The site on this target, a RelA/SpoT domain-containing protein from Eubacteriales, posed a problem of mixed chemistry. A helical surface bearing leucine, tryptophan, methionine and phenylalanine lay beside loops bearing arginine and lysine, so a binder had to cover nonpolar groups while accommodating positive charge. All structures and binding effects described here came from computation, and none was measured.

Target sequence: MGWKLPEYSKGQIINAGKKIKDTATSFEESKEALMIIDNWRASHAFPLQVIYCHLKRKYDKPNFIVAQRLKRLDSIVKKLEREPTMSLWTMQDLGGCRVVVPTINEVYDAAKKYKSSRVRHILKKECDYIQQPKRSGYRSYHLVYQYQSDTKETYNRNMLIEIQVRTHLQHLWATAVETMGLFTKQA

Starting binder, an 86-residue helical miniprotein: MKYSEKEVELVLEALMKVLEGDGKEALKILDEFEKKVDKNGENELKVLAAFLKELVKQGITPEEDPVYYKGLDEAYNEIMEAYKKR

Structure prediction before any mutation:
Amino acid sequence: MGWKLPEYSKGQIINAGKKIKDTATSFEESKEALMIIDNWRASHAFPLQVIYCHLKRKYDKPNFIVAQRLKRLDSIVKKLEREPTMSLWTMQDLGGCRVVVPTINEVYDAAKKYKSSRVRHILKKECDYIQQPKRSGYRSYHLVYQYQSDTKETYNRNMLIEIQVRTHLQHLWATAVETMGLFTKQA
Amino acid sequence: MKYSEKEVELVLEALMKVLEGDGKEALKILDEFEKKVDKNGENELKVLAAFLKELVKQGITPEEDPVYYKGLDEAYNEIMEAYKKR
Repeated sequence: MGWKLPEYSKGQIINAGKKIKDTATSFEESKEALMIIDNWRASHAFPLQVIYCHLKRKYDKPNFIVAQRLKRLDSIVKKLEREPTMSLWTMQDLGGCRVVVPTINEVYDAAKKYKSSRVRHILKKECDYIQQPKRSGYRSYHLVYQYQSDTKETYNRNMLIEIQVRTHLQHLWATAVETMGLFTKQA
Repeated sequence: MKYSEKEVELVLEALMKVLEGDGKEALKILDEFEKKVDKNGENELKVLAAFLKELVKQGITPEEDPVYYKGLDEAYNEIMEAYKKR
């Protein structure tokens, strides 16, 4: 069996996220929480692959780049610790796809084209950070889909996949800001 | 040092030329950076250099995108500060 199934209830997942943030949590409780968190993380790999393959087919064009990432376990834990009100259950970036295109017009065309697709997935959130850049100058168009399938119903559970659509310049800036923080803080 | 002094100096010089509006000189410096940088290793300065090159090639000015240019000014100061600590 290659793909991990989601093995824990919503309540177990929420509780694991709370336990890993709590400084009073024992070592044994932390180990159990990490097992649950890692299963929830790993179970996003299949929905992520499905959406990634659809994006690859849909955007198989010169100068269009489609990539995917499953968030690392340590990054999930750090995010939960950094953001006290964040719930593991609603975390949107466990599985992420990126579509990098040459122009801003192509960003909007790509987002529109994907939203018009006849997929069973449910669009949960849409953010236009090109019109409303973040304070850092981060720009991208975000679509958050909840995975839905008639045949892989085990995954029909608030499994969110974030699709980020941006230009090459916007992607370079986003990467530079991330690495610049590493450059300055790691000194 | 994680980076050579020459690599940091070239990126800072290129960044200052971009901030000053001298895109042609910035591109020359960035070409020199590409020749000097270790092609086998990961180098955070490579990503910033690629951004600067693309920004200049697209002809984006401070008036057209003051948010990028404010961020570049902050990056200059942060790199300078980190370079002094090393």

Each variant was built on the running best, initially the starting binder, and compared with it.

Variant 1 changed binder Tyr3 to Arg and Phe51 to Ser. Tyr3 had no steady target contact, while Phe51, in the third helix, packed against target Leu169, Leu172 and Trp173. The model indicated a much weaker interface and gave no reliable bound arrangement. Serine probably left that hydrophobic patch uncovered, although the two mutations were not separated.

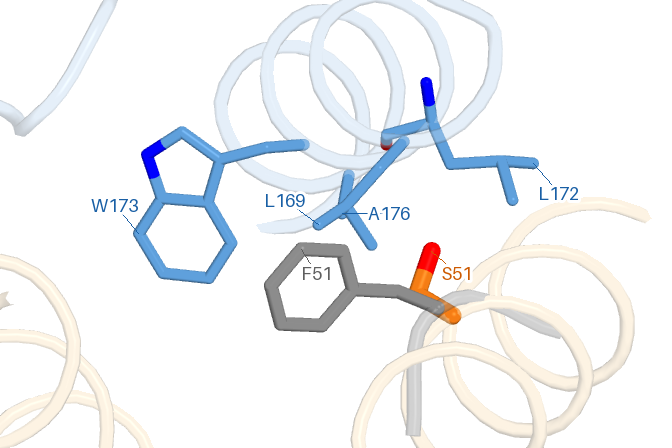
Binder Phe51 to Ser near target Leu169, Leu172 and Trp173, with the old side chain gray, the new one orange and target residues blue. Dashes in these pictures mark polar contacts in a single prediction; a bond that most other predictions lack is treated as absent in the text.

Variant 2 changed binder Ile79 to Phe, at a fourth-helix position without steady target contact. Engineered into the running best, the mutation greatly loosened predicted binding, and the binder could not be placed with confidence. The contacts did not explain this, though a rigid ring may have fitted poorly where isoleucine had sat.

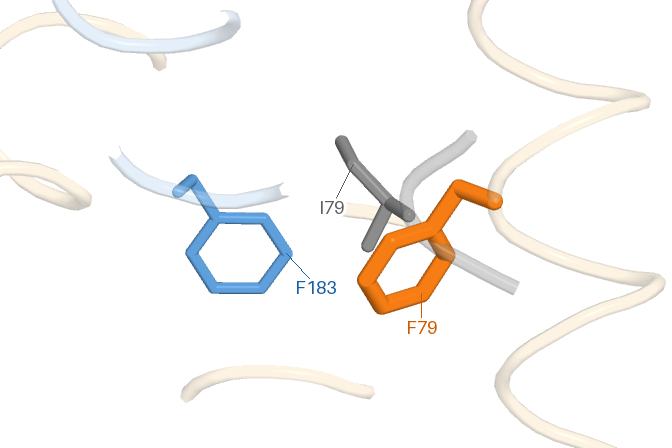
Binder Ile79 to Phe, with target Phe183.

Variant 3 changed binder Leu72 to Lys, replacing a fourth-helix side chain that rested on target Trp173. When placed in the running best, the mutation shifted predicted binding very unfavorably, leaving the complex uncertain. Lysine probably lacked leucine's compact nonpolar fit against the indole ring and brought a charge that was costly to bury.

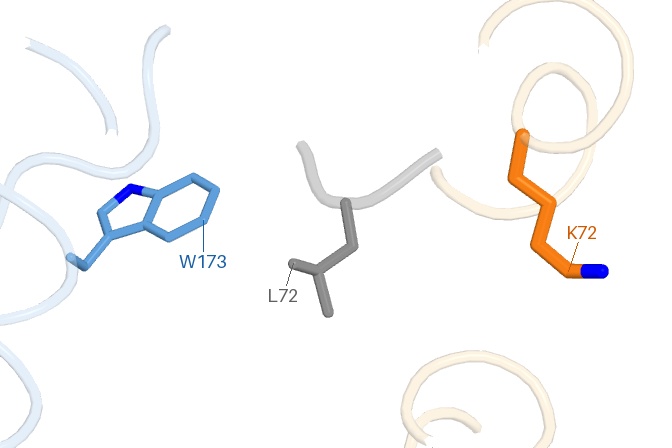
Binder Leu72 to Lys, with target Trp173.

Variant 4 changed binder Glu44 to Pro and Leu72 to Tyr. Glu44, in the loop before the third helix, lay against target Thr179, and Leu72 against Trp173. The variant's modelled grip was far looser than before, with no dependable docking. Tyrosine may have been too bulky for the space at Trp173, or proline may have distorted the loop.

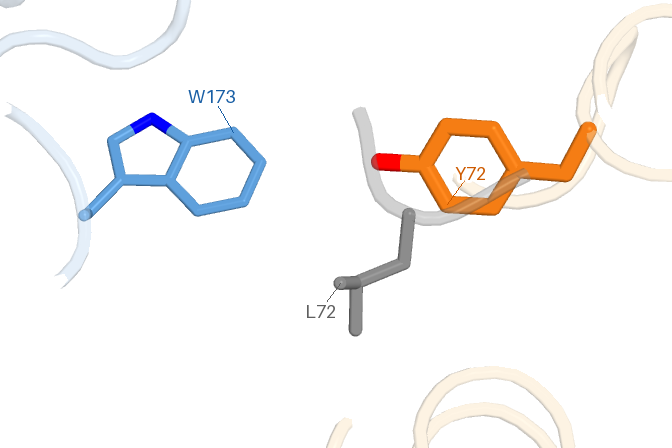
Binder Leu72 to Tyr, with target Trp173.

Variant 5 changed binder Phe51 to Met and Ala82 to Ser. Phe51 covered target Leu169, Leu172 and Trp173, whereas Ala82 had no persistent contact. With both in place, predicted binding fell sharply, and no trustworthy complex emerged. Flexible methionine was probably a poor substitute for a flat ring, though a contribution from Ser82 could not be excluded.

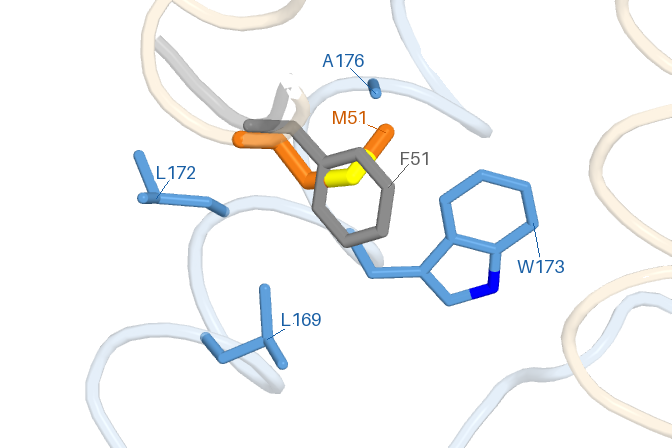
Binder Phe51 to Met, with target Leu169, Leu172 and Trp173.

Variant 6 changed binder Glu44 to Trp and Glu78 to Tyr. Glu44 touched target Thr179, while Glu78, in the fourth helix, had no steady partner. The model left the interface about as strong as before. Trp44 packed against target Met180, and Tyr78 hydrogen-bonded to the Met180 backbone and lay against Leu182. These contacts may only have offset the one lost at Thr179. The starting binder remained the running best.

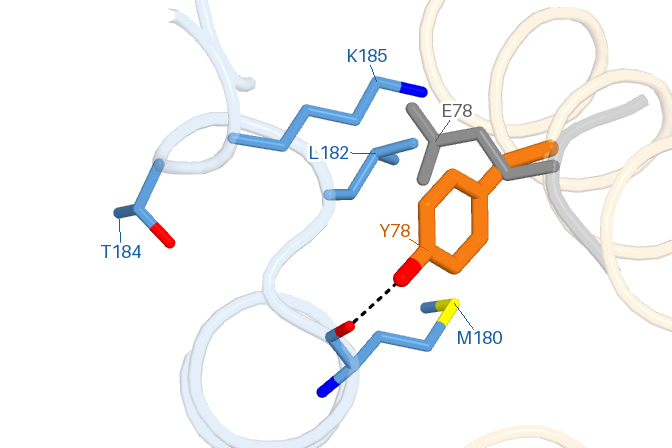
Binder Glu78 to Tyr, with target Met180, Leu182, Thr184 and Lys185.

Variant 7 changed binder Glu44 to Arg and Tyr68 to Arg. Glu44 met target Thr179, while Tyr68, in the fourth helix, hydrogen-bonded to target Arg139 and packed against it, Leu169 and Trp173. Engineered into the running best, the pair loosened computed binding severely, and the binder's position became uncertain. Losing the ring and putting positive charge beside Arg139 offered a likely explanation, but Arg44 may have contributed.

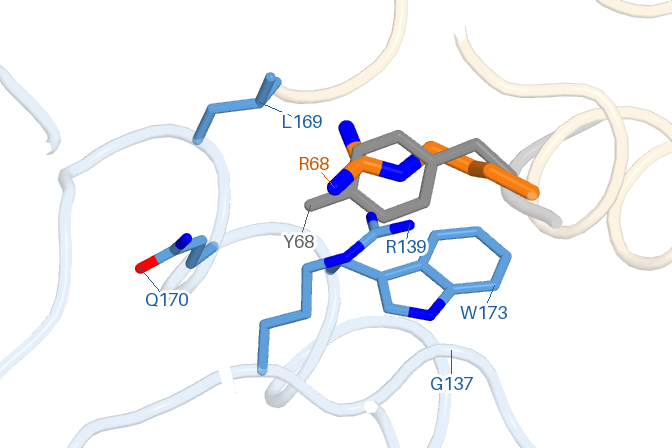
Binder Tyr68 to Arg, with target Arg139, Leu169 and Trp173.

Variant 8 changed binder Ala50 to Val and Asp65 to Gln. Ala50, in the third helix, sat against target Leu172, and the loop residue Asp65 formed a salt bridge with target Arg139. Together the mutations shifted predicted binding strongly for the worse, and no binding mode was well supported. Neutral glutamine could not keep the ion pair, and branched valine may have crowded Leu172; either could have been responsible.

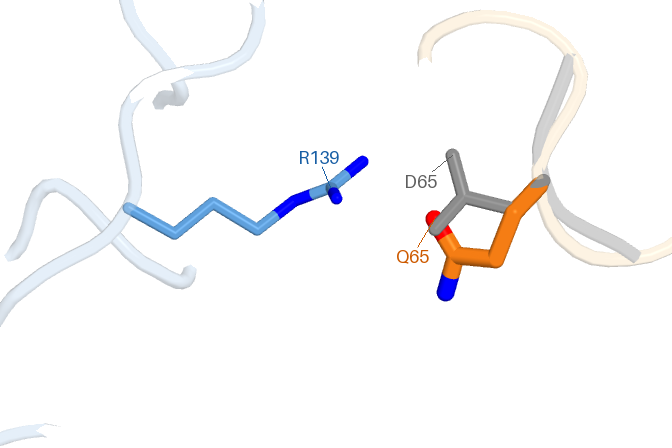
Binder Asp65 to Gln, with target Arg139.

Variant 9 changed binder Phe51 to Tyr, adding a hydroxyl to the ring that faced target Leu169, Leu172 and Trp173. Its predicted grip was much looser than before, without a reliable bound structure. The patch apparently had no room or polar partner for the hydroxyl. Alongside the serine and methionine variants, this suggested a need for phenylalanine's particular shape and nonpolar character.

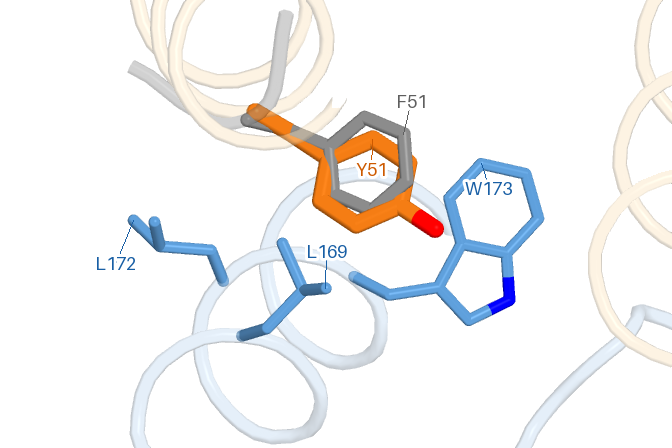
Binder Phe51 to Tyr, with target Leu169, Leu172 and Trp173.

Variant 10 changed binder Val67 to Leu, at a fourth-helix position that only grazed target Gly137 and Arg139. With leucine in place, predicted binding rose. Leu67 packed against target Pro133 and Gly137, probably because its extra length reached the proline ring and the exposed backbone at glycine. This variant became the running best.

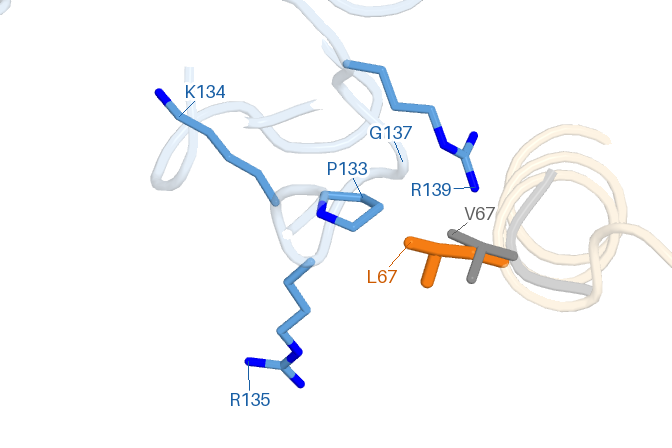
Binder Val67 to Leu, with target Pro133, Gly137 and Arg139.

Variant 11 changed binder Val47 to Pro and Ala75 to Ile. Val47, early in the third helix, touched target Thr175 and Ala176, and Ala75, in the fourth, touched Leu182. The model predicted a stronger interface. Pro47 kept valine's partners and added Thr179, while Ile75 packed against Trp173 and Met180. Binder Tyr3, Glu44 and Leu45 also gained contact with target Phe183. Broader hydrophobic burial was the likely reason, although neither mutation could be credited alone. Both joined Leu67 in the running best.

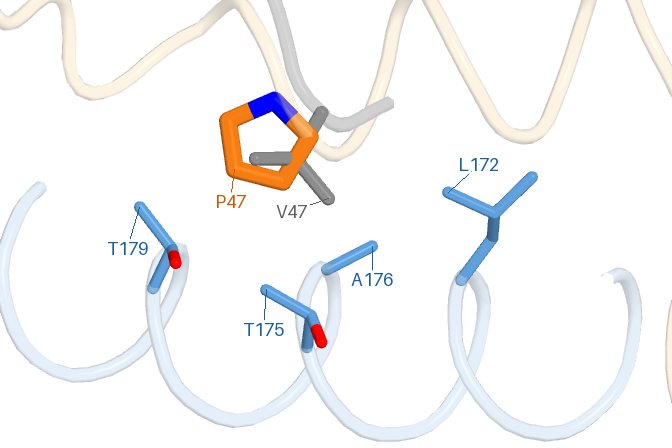
Binder Val47 to Pro, with target Thr175, Ala176 and Thr179.

Variant 12 changed binder Glu7 to Asp and Lys70 to Ala, in the first and fourth helices, where neither had steady target contact. Engineered into the running best, the mutations roughly preserved predicted binding. Both new residues also stayed off the interface, which probably explained the tolerance, although binder Leu45 picked up target Met180. The pair was not retained.

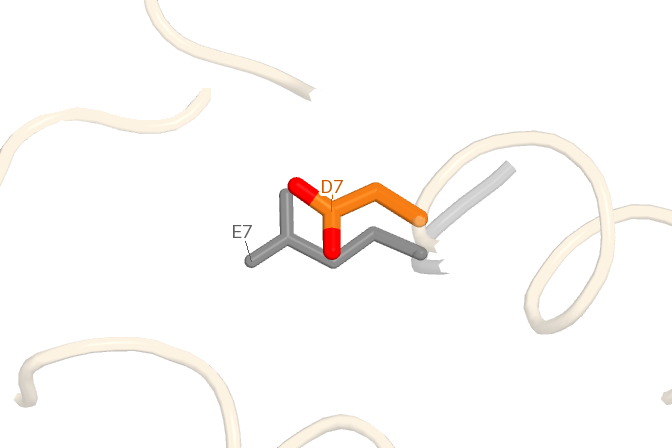
Binder Glu7 to Asp, with no target residue close enough to be drawn.

Variant 13 changed binder Met1 to His and Gln58 to Leu. Met1 lay against target Gln186, and Gln58, in the third helix, brushed Leu169. When placed in the running best, the pair left computed binding about where it was. Leu58 packed against Leu169, but His1 had no steady partner, and binder Glu44 lost target Thr179 and Phe183. Gains and losses may have cancelled, and neither mutation was kept.

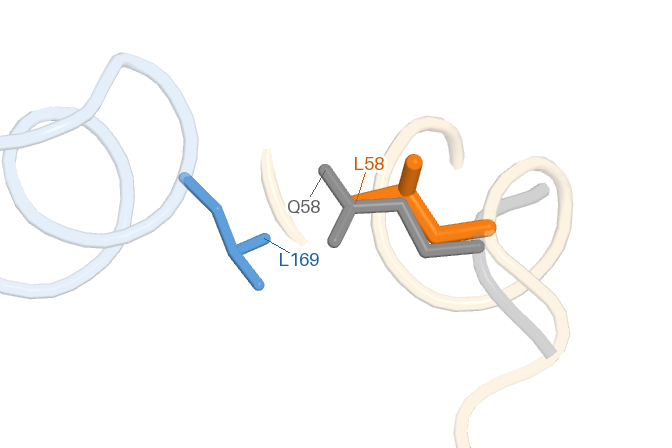
Binder Gln58 to Leu, with target Leu169.

Variant 14 changed binder Glu44 to Lys and Tyr68 to Asp. Glu44 then packed against target Thr179 and Phe183, and Tyr68 against Arg139, Leu169 and Trp173. The variant's expected grip was far looser than before, and it could not be docked convincingly. Aspartate might have complemented Arg139 but could not cover the nonpolar residues. As in variant 7, however, losing Tyr68 coincided with a charge reversal at binder position 44, so the cause remained ambiguous.

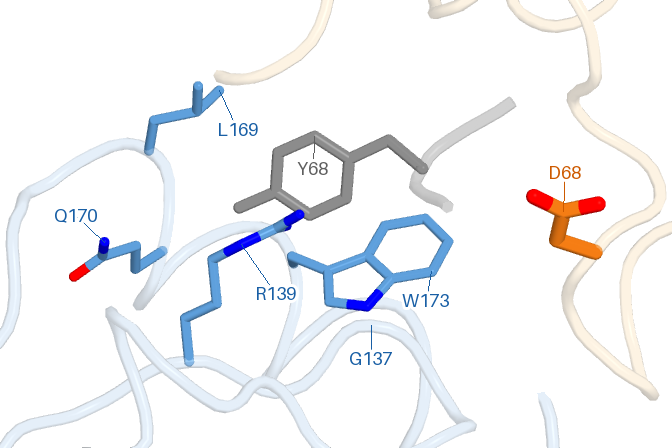
Binder Tyr68 to Asp, with target Arg139, Leu169 and Trp173.

Variant 15 changed binder Ile75 to Thr and Ala82 to Gly. Ile75 packed against target Trp173 and Met180, and Ala82 only skimmed Phe183 and Ala187. With both in place, predicted binding stayed about level. Thr75 met target Leu182 instead, and Gly82 made no steady contact. Binder Leu45 gained Met180, while Tyr3, Glu44 and Ile79 lost Phe183. This end of the interface seemed able to repack, so isoleucine at position 75 did not appear essential. The running best was unchanged.

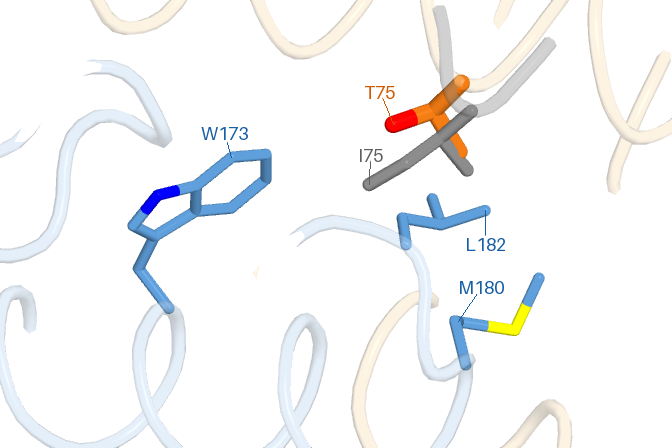
Binder Ile75 to Thr, with target Trp173, Met180 and Leu182.

The best design overall was variant 11, carrying Val47 to Pro, Val67 to Leu and Ala75 to Ile. It was predicted to bind far better than the starting binder, with a confidently modelled interface.

Final binder: MKYSEKEVELVLEALMKVLEGDGKEALKILDEFEKKVDKNGENELKPLAAFLKELVKQGITPEEDPLYYKGLDEIYNEIMEAYKKR

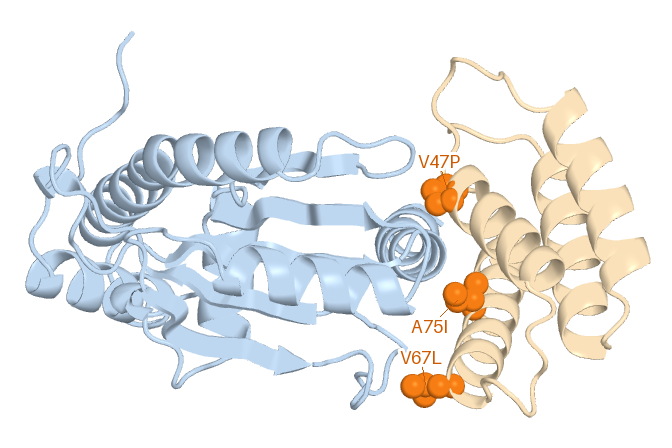
The whole final complex, with the target pale blue, the binder pale orange and side chains that differ from the start as orange spheres.

The predictions favored a closely fitted hydrophobic core over target Leu169, Leu172 and Trp173, made from binder Phe51, Leu72 and, on evidence from paired mutations, Tyr68. At the target's loops, they favored a leucine at binder position 67 reaching Pro133 and Gly137, and were consistent with keeping acidic Asp65 opposite Arg139. Along the target helix, they favored Pro47 against Thr175, Ala176 and Thr179 together with Ile75 against Trp173 and Met180, while the packing around Phe183 appeared more adaptable. They disfavored charge or a hydroxyl in place of the nonpolar side chains at binder positions 51 and 72, charged replacements for Tyr68, and phenylalanine in place of Ile79. Extra contacts at the rim did not by themselves ensure better predicted binding.